Substitutions in a minibinder against a Haloquadratum walsbyi DUF1643 domain-containing protein

Target sequence: MDGLLYPPDNLYCVYDTPGSDPTAPTDVTREAIISENDDYRYRLDRTWDPAAPTIAFVLLNPSRADAETDDRTTTRCMTYANGMGFGCVVIGNLFALRSTDPAAIKSHPAPVGPRNDQYLRDICHEASRIVAGWGVNGTINGRGREITAALDVDWHAITTTTDGHPAHPSRTPYDSTLQPFSYN

Starting binder, 68 residues: MSDGLEFKAKDGEVTPEDVEDLLDKLSKEVSKFREDVKKGKITDREIGLSLIRIDFIIRLLYYDVLLQ

Here is the predicted structure of the unmutated complex.
Amino acid sequence: MDGLLYPPDNLYCVYDTPGSDPTAPTDVTREAIISENDDYRYRLDRTWDPAAPTIAFVLLNPSRADAETDDRTTTRCMTYANGMGFGCVVIGNLFALRSTDPAAIKSHPAPVGPRNDQYLRDICHEASRIVAGWGVNGTINGRGREITAALDVDWHAITTTTDGHPAHPSRTPYDSTLQPFSYN
Amino acid sequence: MSDGLEFKAKDGEVTPEDVEDLLDKLSKEVSKFREDVKKGKITDREIGLSLIRIDFIIRLLYYDVLLQ
Repeated sequence: MDGLLYPPDNLYCVYDTPGSDPTAPTDVTREAIISENDDYRYRLDRTWDPAAPTIAFVLLNPSRADAETDDRTTTRCMTYANGMGFGCVVIGNLFALRSTDPAAIKSHPAPVGPRNDQYLRDICHEASRIVAGWGVNGTINGRGREITAALDVDWHAITTTTDGHPAHPSRTPYDSTLQPFSYN
Repeated sequence: MSDGLEFKAKDGEVTPEDVEDLLDKLSKEVSKFREDVKKGKITDREIGLSLIRIDFIIRLLYYDVLLQ
């Protein structure tokens, strides 16, 4: 039994069980870090096997509905993680601004959030695998390129869009193997 | 049983009261871990979950307080 206080550095994707859809894990511990004014969610954590490694997803922005419960996106991230042999998911975002409408990012004066870069650095140093999934809207304010340039980590994606952006997990097949990701 | 935990990130300057609040949370998690150990039937999963929560609070102290 591995009793480490932090996730292992390396993990293979072992999702190759034939013929069945993966399932979301059960008995999940839920945590989140939200700004005092409730406008920003800096990180969301889901843990069902603390002895297994952690995968991080960096998406576009959180919705206001998912602070205390699982939404479709969170459930899909957990399902991928469980099927790949991870026991912990951390969700970070290019923009920490909580909104159900991604267009709000364009009009907001501070959509990234004052602490978001610090939390993204922590998330990326903590996780054994880091998956980008912000889609084409990661081009807003050049943010996707800014973060990939600022954080020297091995980015992965499940798939990419036609124009080379990392696709959101809701738009990818469950049986995918993670692929290295970089902007050209 | 397993409840969601929400932590508030300080966007402005951290005050002594903010530090004391984090220390209170840490103390409570350590006390809970000690109680679970005393039961004599603590599982590897329960140990891991306790350590993850303790580590989470320590990371808040390090990144939000020390490095601010």

The site on the target spans the strands and loops from D27 to P50, the D66 to E68 loop, and P114 with the helix running from R115 to E126. All structures and outcomes here are computed, and none is measured. The starting binder, which cannot be placed reliably on the target, is the first working design.

1. Predicted binding after L to R at position 5 and R to H at position 53 is essentially unchanged. These positions lie in the binder's first strand and second helix. Neither version settles into a defined complex, so there are no contacts to compare, and the starting design stays.

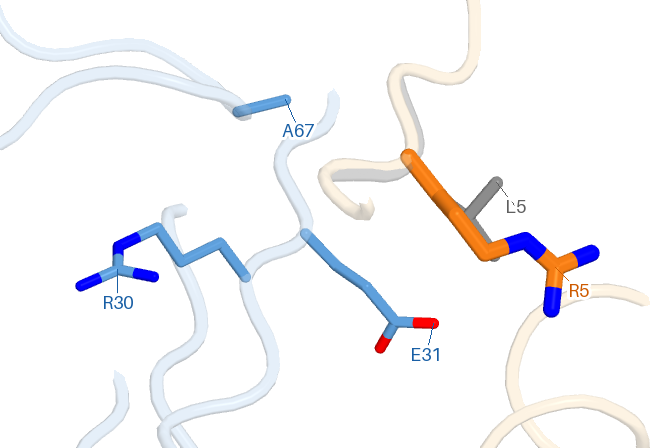
L to R at position 5 near target R30, E31 and A67, with the old side chain gray, the new one orange and target residues blue. Dashes in these pictures mark polar contacts in a single prediction; a bond that most other predictions lack is treated as absent in the text.

2. G to S at position 4 with L to I at position 5 is expected to raise affinity. A defined complex appears: loop residue S4 rests against target R30, A67 and E68, and I5 forms backbone hydrogen bonds with target R30 and A32. Isoleucine favors strand geometry and may promote this pairing, although its effect is not isolated. Both are kept.

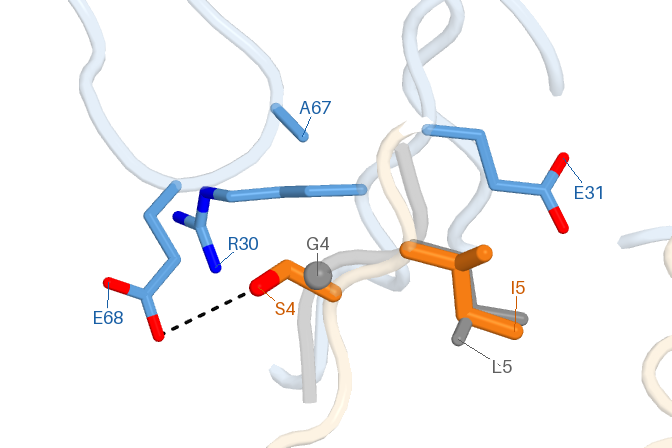
G to S at position 4 and L to I at position 5, with target R30, E31, A67 and E68.

3. Once L to F at position 49 and Y to M at position 63 are introduced, the modelled interaction strengthens. In the second helix, the larger F49 keeps leucine's contacts with target T47 and P50 and also reaches T29 and W48. Flexible M63 adds target Y119 to its neighbors Q118 and D122, and its backbone hydrogen bond moves from Q118 to R115. Both are carried forward.

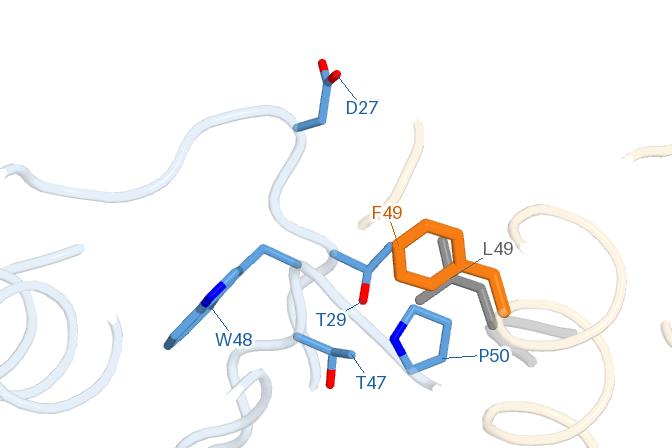
L to F at position 49, with target T29, T47, W48 and P50.

4. With F to R at position 7 and R to K at position 53, the binder is predicted to bind far less avidly. F7 pairs through its backbone with target A32 and I34, and R53 forms a salt bridge with target E31, but the variant has no reliable placement. A charge in the pairing strand or lysine's shorter reach could be responsible. Neither is kept.

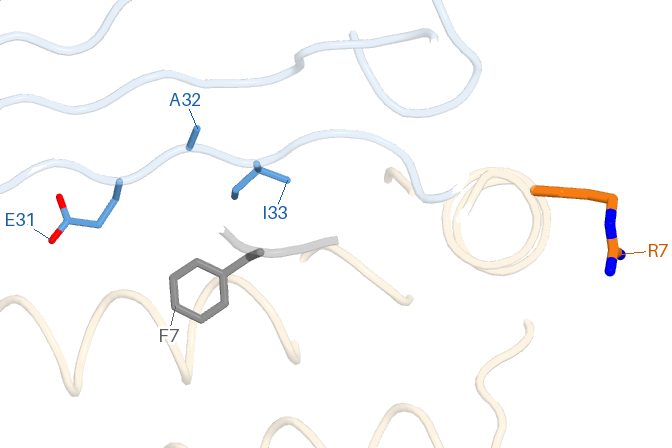
F to R at position 7, laid onto the earlier pose, with target E31, A32 and I33.

5. The binder bearing A to N at position 9 and F to A at position 49 engages the target far less tightly in the model. Strand residue A9 pairs with target I34 and E36 and touches Y42. Asparagine may crowd that spot, while alanine at 49 removes the ring covering target T47 and P50. The complex becomes uncertain, and both are dropped.

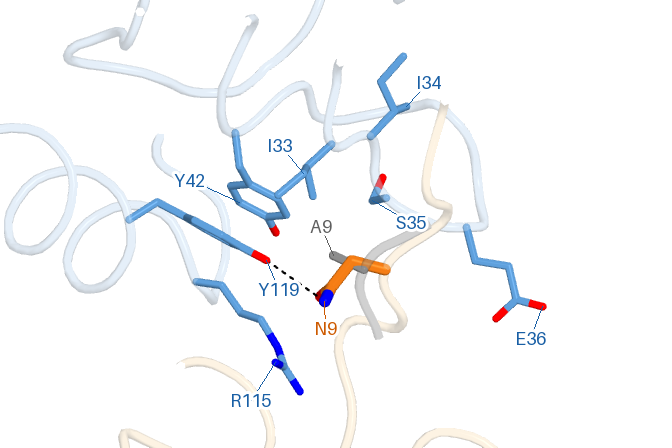
A to N at position 9, with target I34, E36 and Y42.

6. Predicted affinity after A to D at position 9, V to E at position 14 and R to L at position 45 stands far below that of the working design. No dependable complex remains. Aspartate brings a charge near acidic target E36, and leucine cannot replace the R45 hydrogen bond to the target W48 backbone. Loop residue V14 only grazes target R115. The causes are inseparable, and all three are discarded.

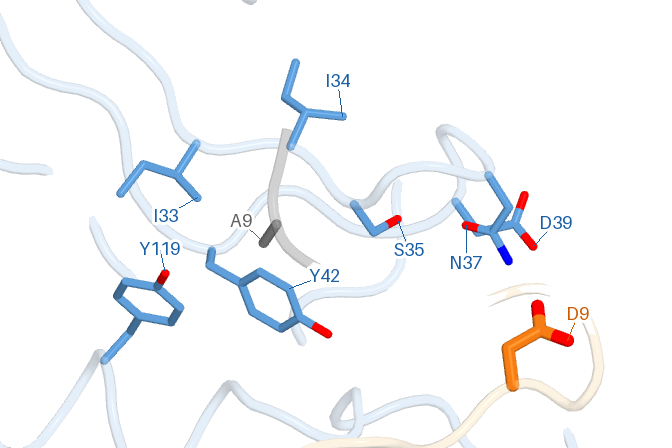
A to D at position 9, laid onto the earlier pose, with target I34, S35 and Y42.

7. Computed binding after S to K at position 4 and K to M at position 8 is reduced. The placement becomes doubtful. Methionine cannot make the K8 salt bridge with target D38, and lysine may fit poorly where small S4 sits beside target R30. The working design is unchanged.

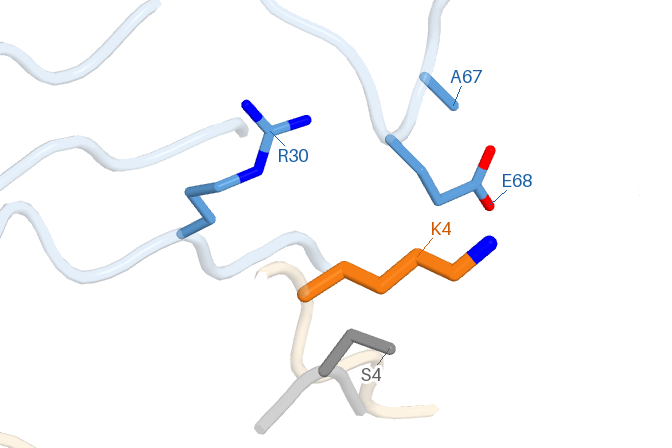
S to K at position 4, with target R30, A67 and E68.

8. R to N at position 53 is expected to lower affinity. This substitution alone leaves the binder without a well-defined position. Short, neutral asparagine cannot form a salt bridge with target E31, which suggests that this ion pair helps hold the second helix in place. R53 stays.

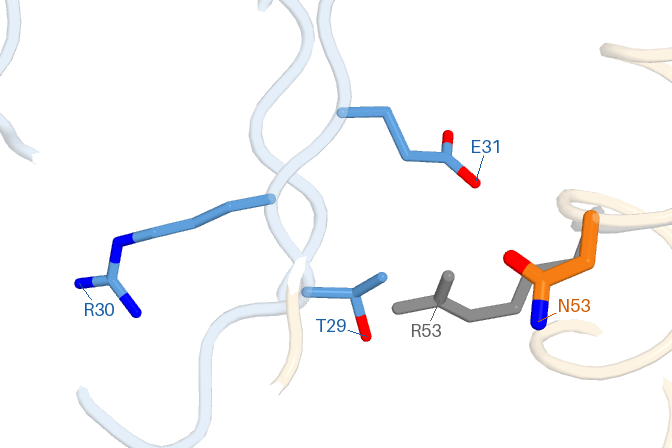
R to N at position 53, with target T29, R30 and E31.

9. Once S to P at position 2, E to Q at position 6 and A to S at position 9 are introduced, the predicted interaction strengthens. Q6 removes a negative charge near target D38 and D66, plausibly easing repulsion, and hydrogen bonds to the target A67 backbone. S9 preserves strand pairing and adds a hydrogen bond to target Y119, while P2 makes no consistent contact. Binder R45 and R59 gain salt bridges with target D27 and E126, respectively. All three are adopted together.

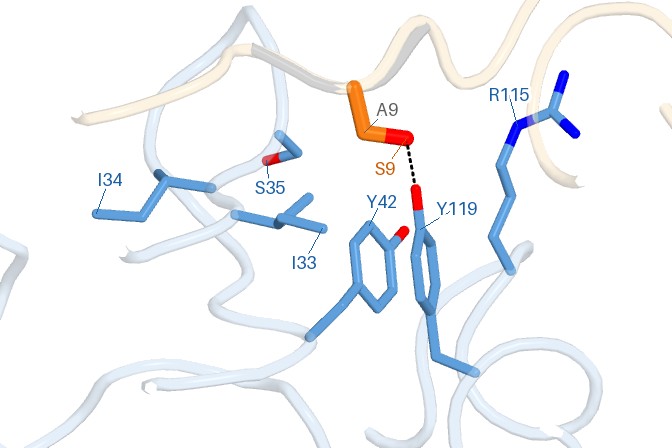
A to S at position 9, with target I34, Y42 and Y119.

10. With K to A at position 10 and D to N at position 11, the binder is predicted to bind less avidly. In this binder loop, A10 loses lysine's salt bridge with target E36. N11 turns toward target E36 and N37, giving up aspartate's hydrogen bond to Y42 and contact with P114. Either loss could contribute, and neither substitution is retained.

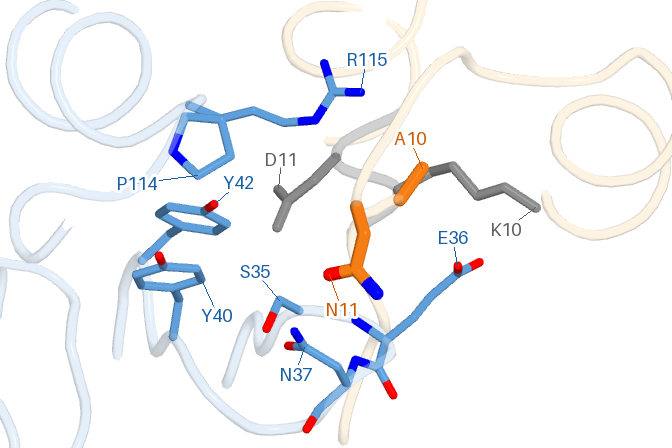
K to A at position 10 and D to N at position 11, with target E36, N37, Y42 and P114.

11. The binder bearing D to N at position 11 and R to Y at position 59 is modelled to engage the target far less tightly. Tyrosine cannot make the salt bridges from helical R59 to target D122 and E126. A defined complex survives with N11 in variant 10 but not here, which points tentatively to position 59. Both are rejected.

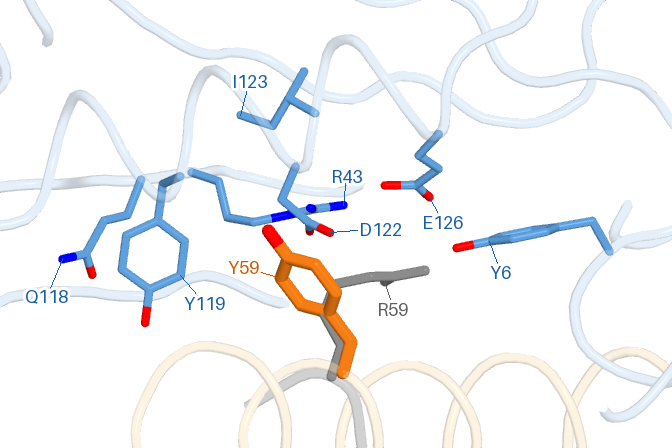
R to Y at position 59, laid onto the earlier pose, with target R43, D122 and E126.

12. Predicted affinity after D to E at position 64 stands above that of the working design. Aspartate, late in the second helix, scarcely reaches target R115 and Y119. Glutamate, one methylene longer, forms a salt bridge with R115 and a hydrogen bond with Y119, although binder S9 loses its own bond to that tyrosine. The extra reach likely explains the gain, and E64 is kept.

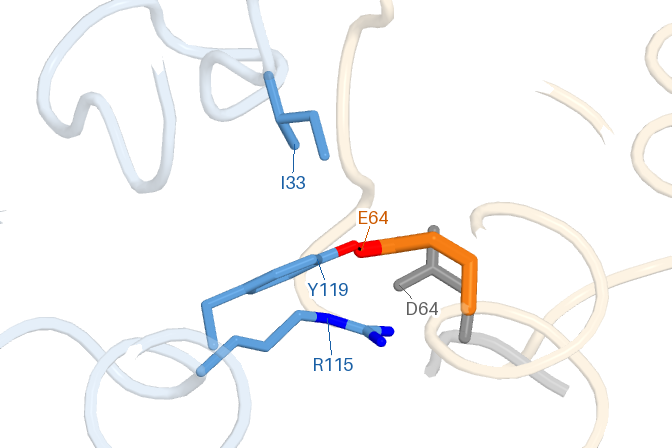
D to E at position 64, with target R115 and Y119.

13. Computed binding after I to S at position 5 and K to H at position 10 is greatly reduced. I5 pairs with target R30 and A32 and lies against E31, while K10 bonds to target R115 through its backbone. The variant cannot be placed with confidence, perhaps because serine supports the strand less well, though histidine may contribute. Both are dropped.

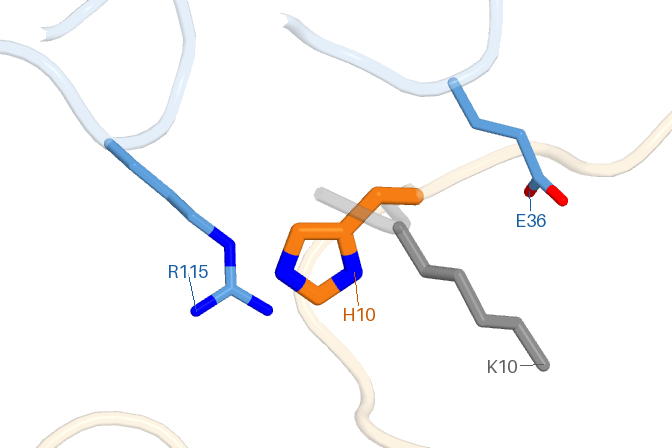
K to H at position 10, laid onto the earlier pose, with target E36 and R115.

14. F to R at position 49 with L to I at position 67 is expected to lower affinity. Arginine only brushes target T29 and abandons the ring's contacts with T47, W48 and P50. Near the binder's end, I67 sits closer to target Q118, but apparently does not compensate. The working design stands.

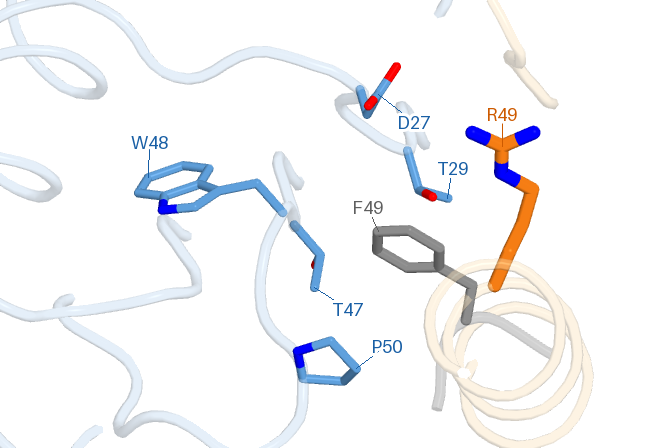
F to R at position 49, with target T29, T47, W48 and P50.

15. Once I to V at position 52 and Q to R at position 68 are introduced, the modelled interaction strengthens. The smaller V52, in the second helix, keeps target T47 but loses P50, and terminal R68 puts a positive charge near target R115. Binder S9 and K10 also lose hydrogen bonds to R115. These contacts do not explain the gain. Both substitutions are carried forward.

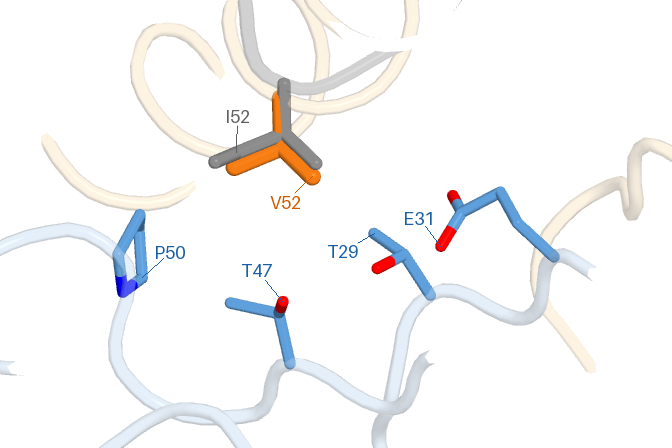
I to V at position 52, with target T47 and P50.

16. With Q to N at position 6 and M to Y at position 63, the binder is predicted to bind less avidly. The shorter N6 keeps the hydrogen bond to target A67 but loses contact with I34 and D66. Y63 retains methionine's contacts and adds a hydrogen bond to target D122, so the lost reach at position 6 is a plausible cause. Neither is kept.

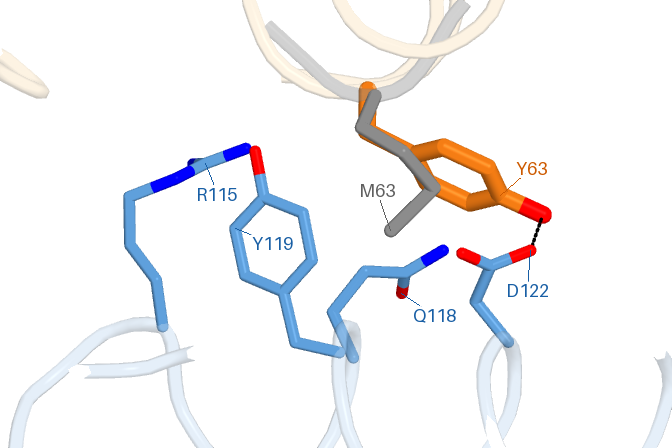
M to Y at position 63, with target R115, Q118, Y119 and D122.

17. The binder bearing S to A at position 9, F to A at position 56 and M to Y at position 63 engages the target far less tightly in the model. A9 keeps serine's contacts, while Y63 bonds to target D122 but leaves Q118 and Y119. In the second helix, A56 gives up the ring's packing on target I33 and nearly all of it on E31, probably a major cost. All three are discarded.

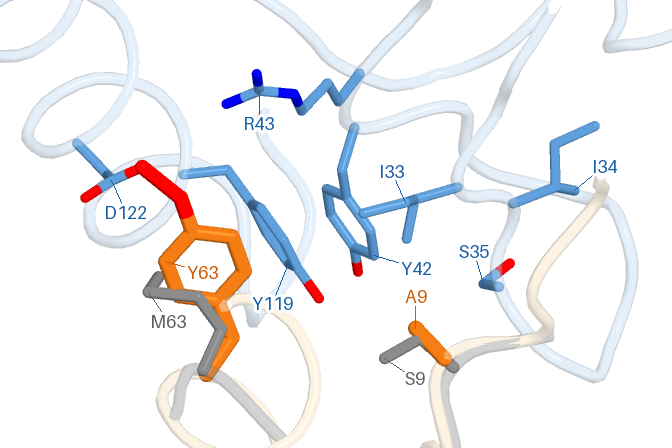
S to A at position 9 and M to Y at position 63, with target I34, Y42, Y119 and D122.

18. Predicted affinity after K to P at position 8 and R to K at position 45 stands below that of the working design. Proline forfeits the salt bridge with target D38 and may distort the strand. K45 still bonds to the target W48 backbone but loses arginine's salt bridge and hydrogen bond with D27. Neither is adopted.

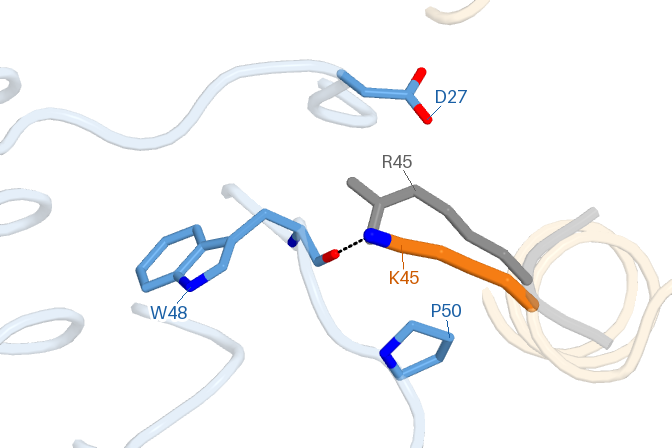
R to K at position 45, with target D27, W48 and P50.

The best design overall is variant 15, with a confidently modelled interface and predicted binding far better than that of the start.

Final binder: MPDSIQFKSKDGEVTPEDVEDLLDKLSKEVSKFREDVKKGKITDREIGFSLVRIDFIIRLLYMEVLLR

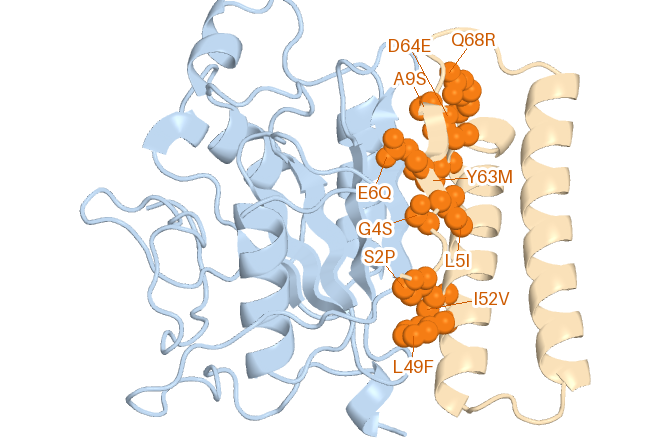
The final complex, with the target pale blue, the binder pale orange and side chains that differ from the start as orange spheres.

The predictions favor a binder strand whose positions 5, 7 and 9 pair with the target backbone from R30 to E36. They prefer isoleucine at 5, neutral glutamine at 6, phenylalanine at 7, lysine at 8 facing target D38, and small serine or alanine at 9. Along the second helix they favor aromatic rings at 49, against target T47 and P50, and at 56, against I33, with methionine at 63 against Q118 and Y119. Charges should complement the target and reach it: arginine at 45 for D27, at 53 near E31 and at 59 for D122 and E126, and glutamate at 64 for R115. They disfavor removing the rings, shortening or neutralizing these charged side chains, and placing proline or an acid in the pairing strand. Only the preferences at 53 and 64 rest on single substitutions; the others are inferred from combined changes.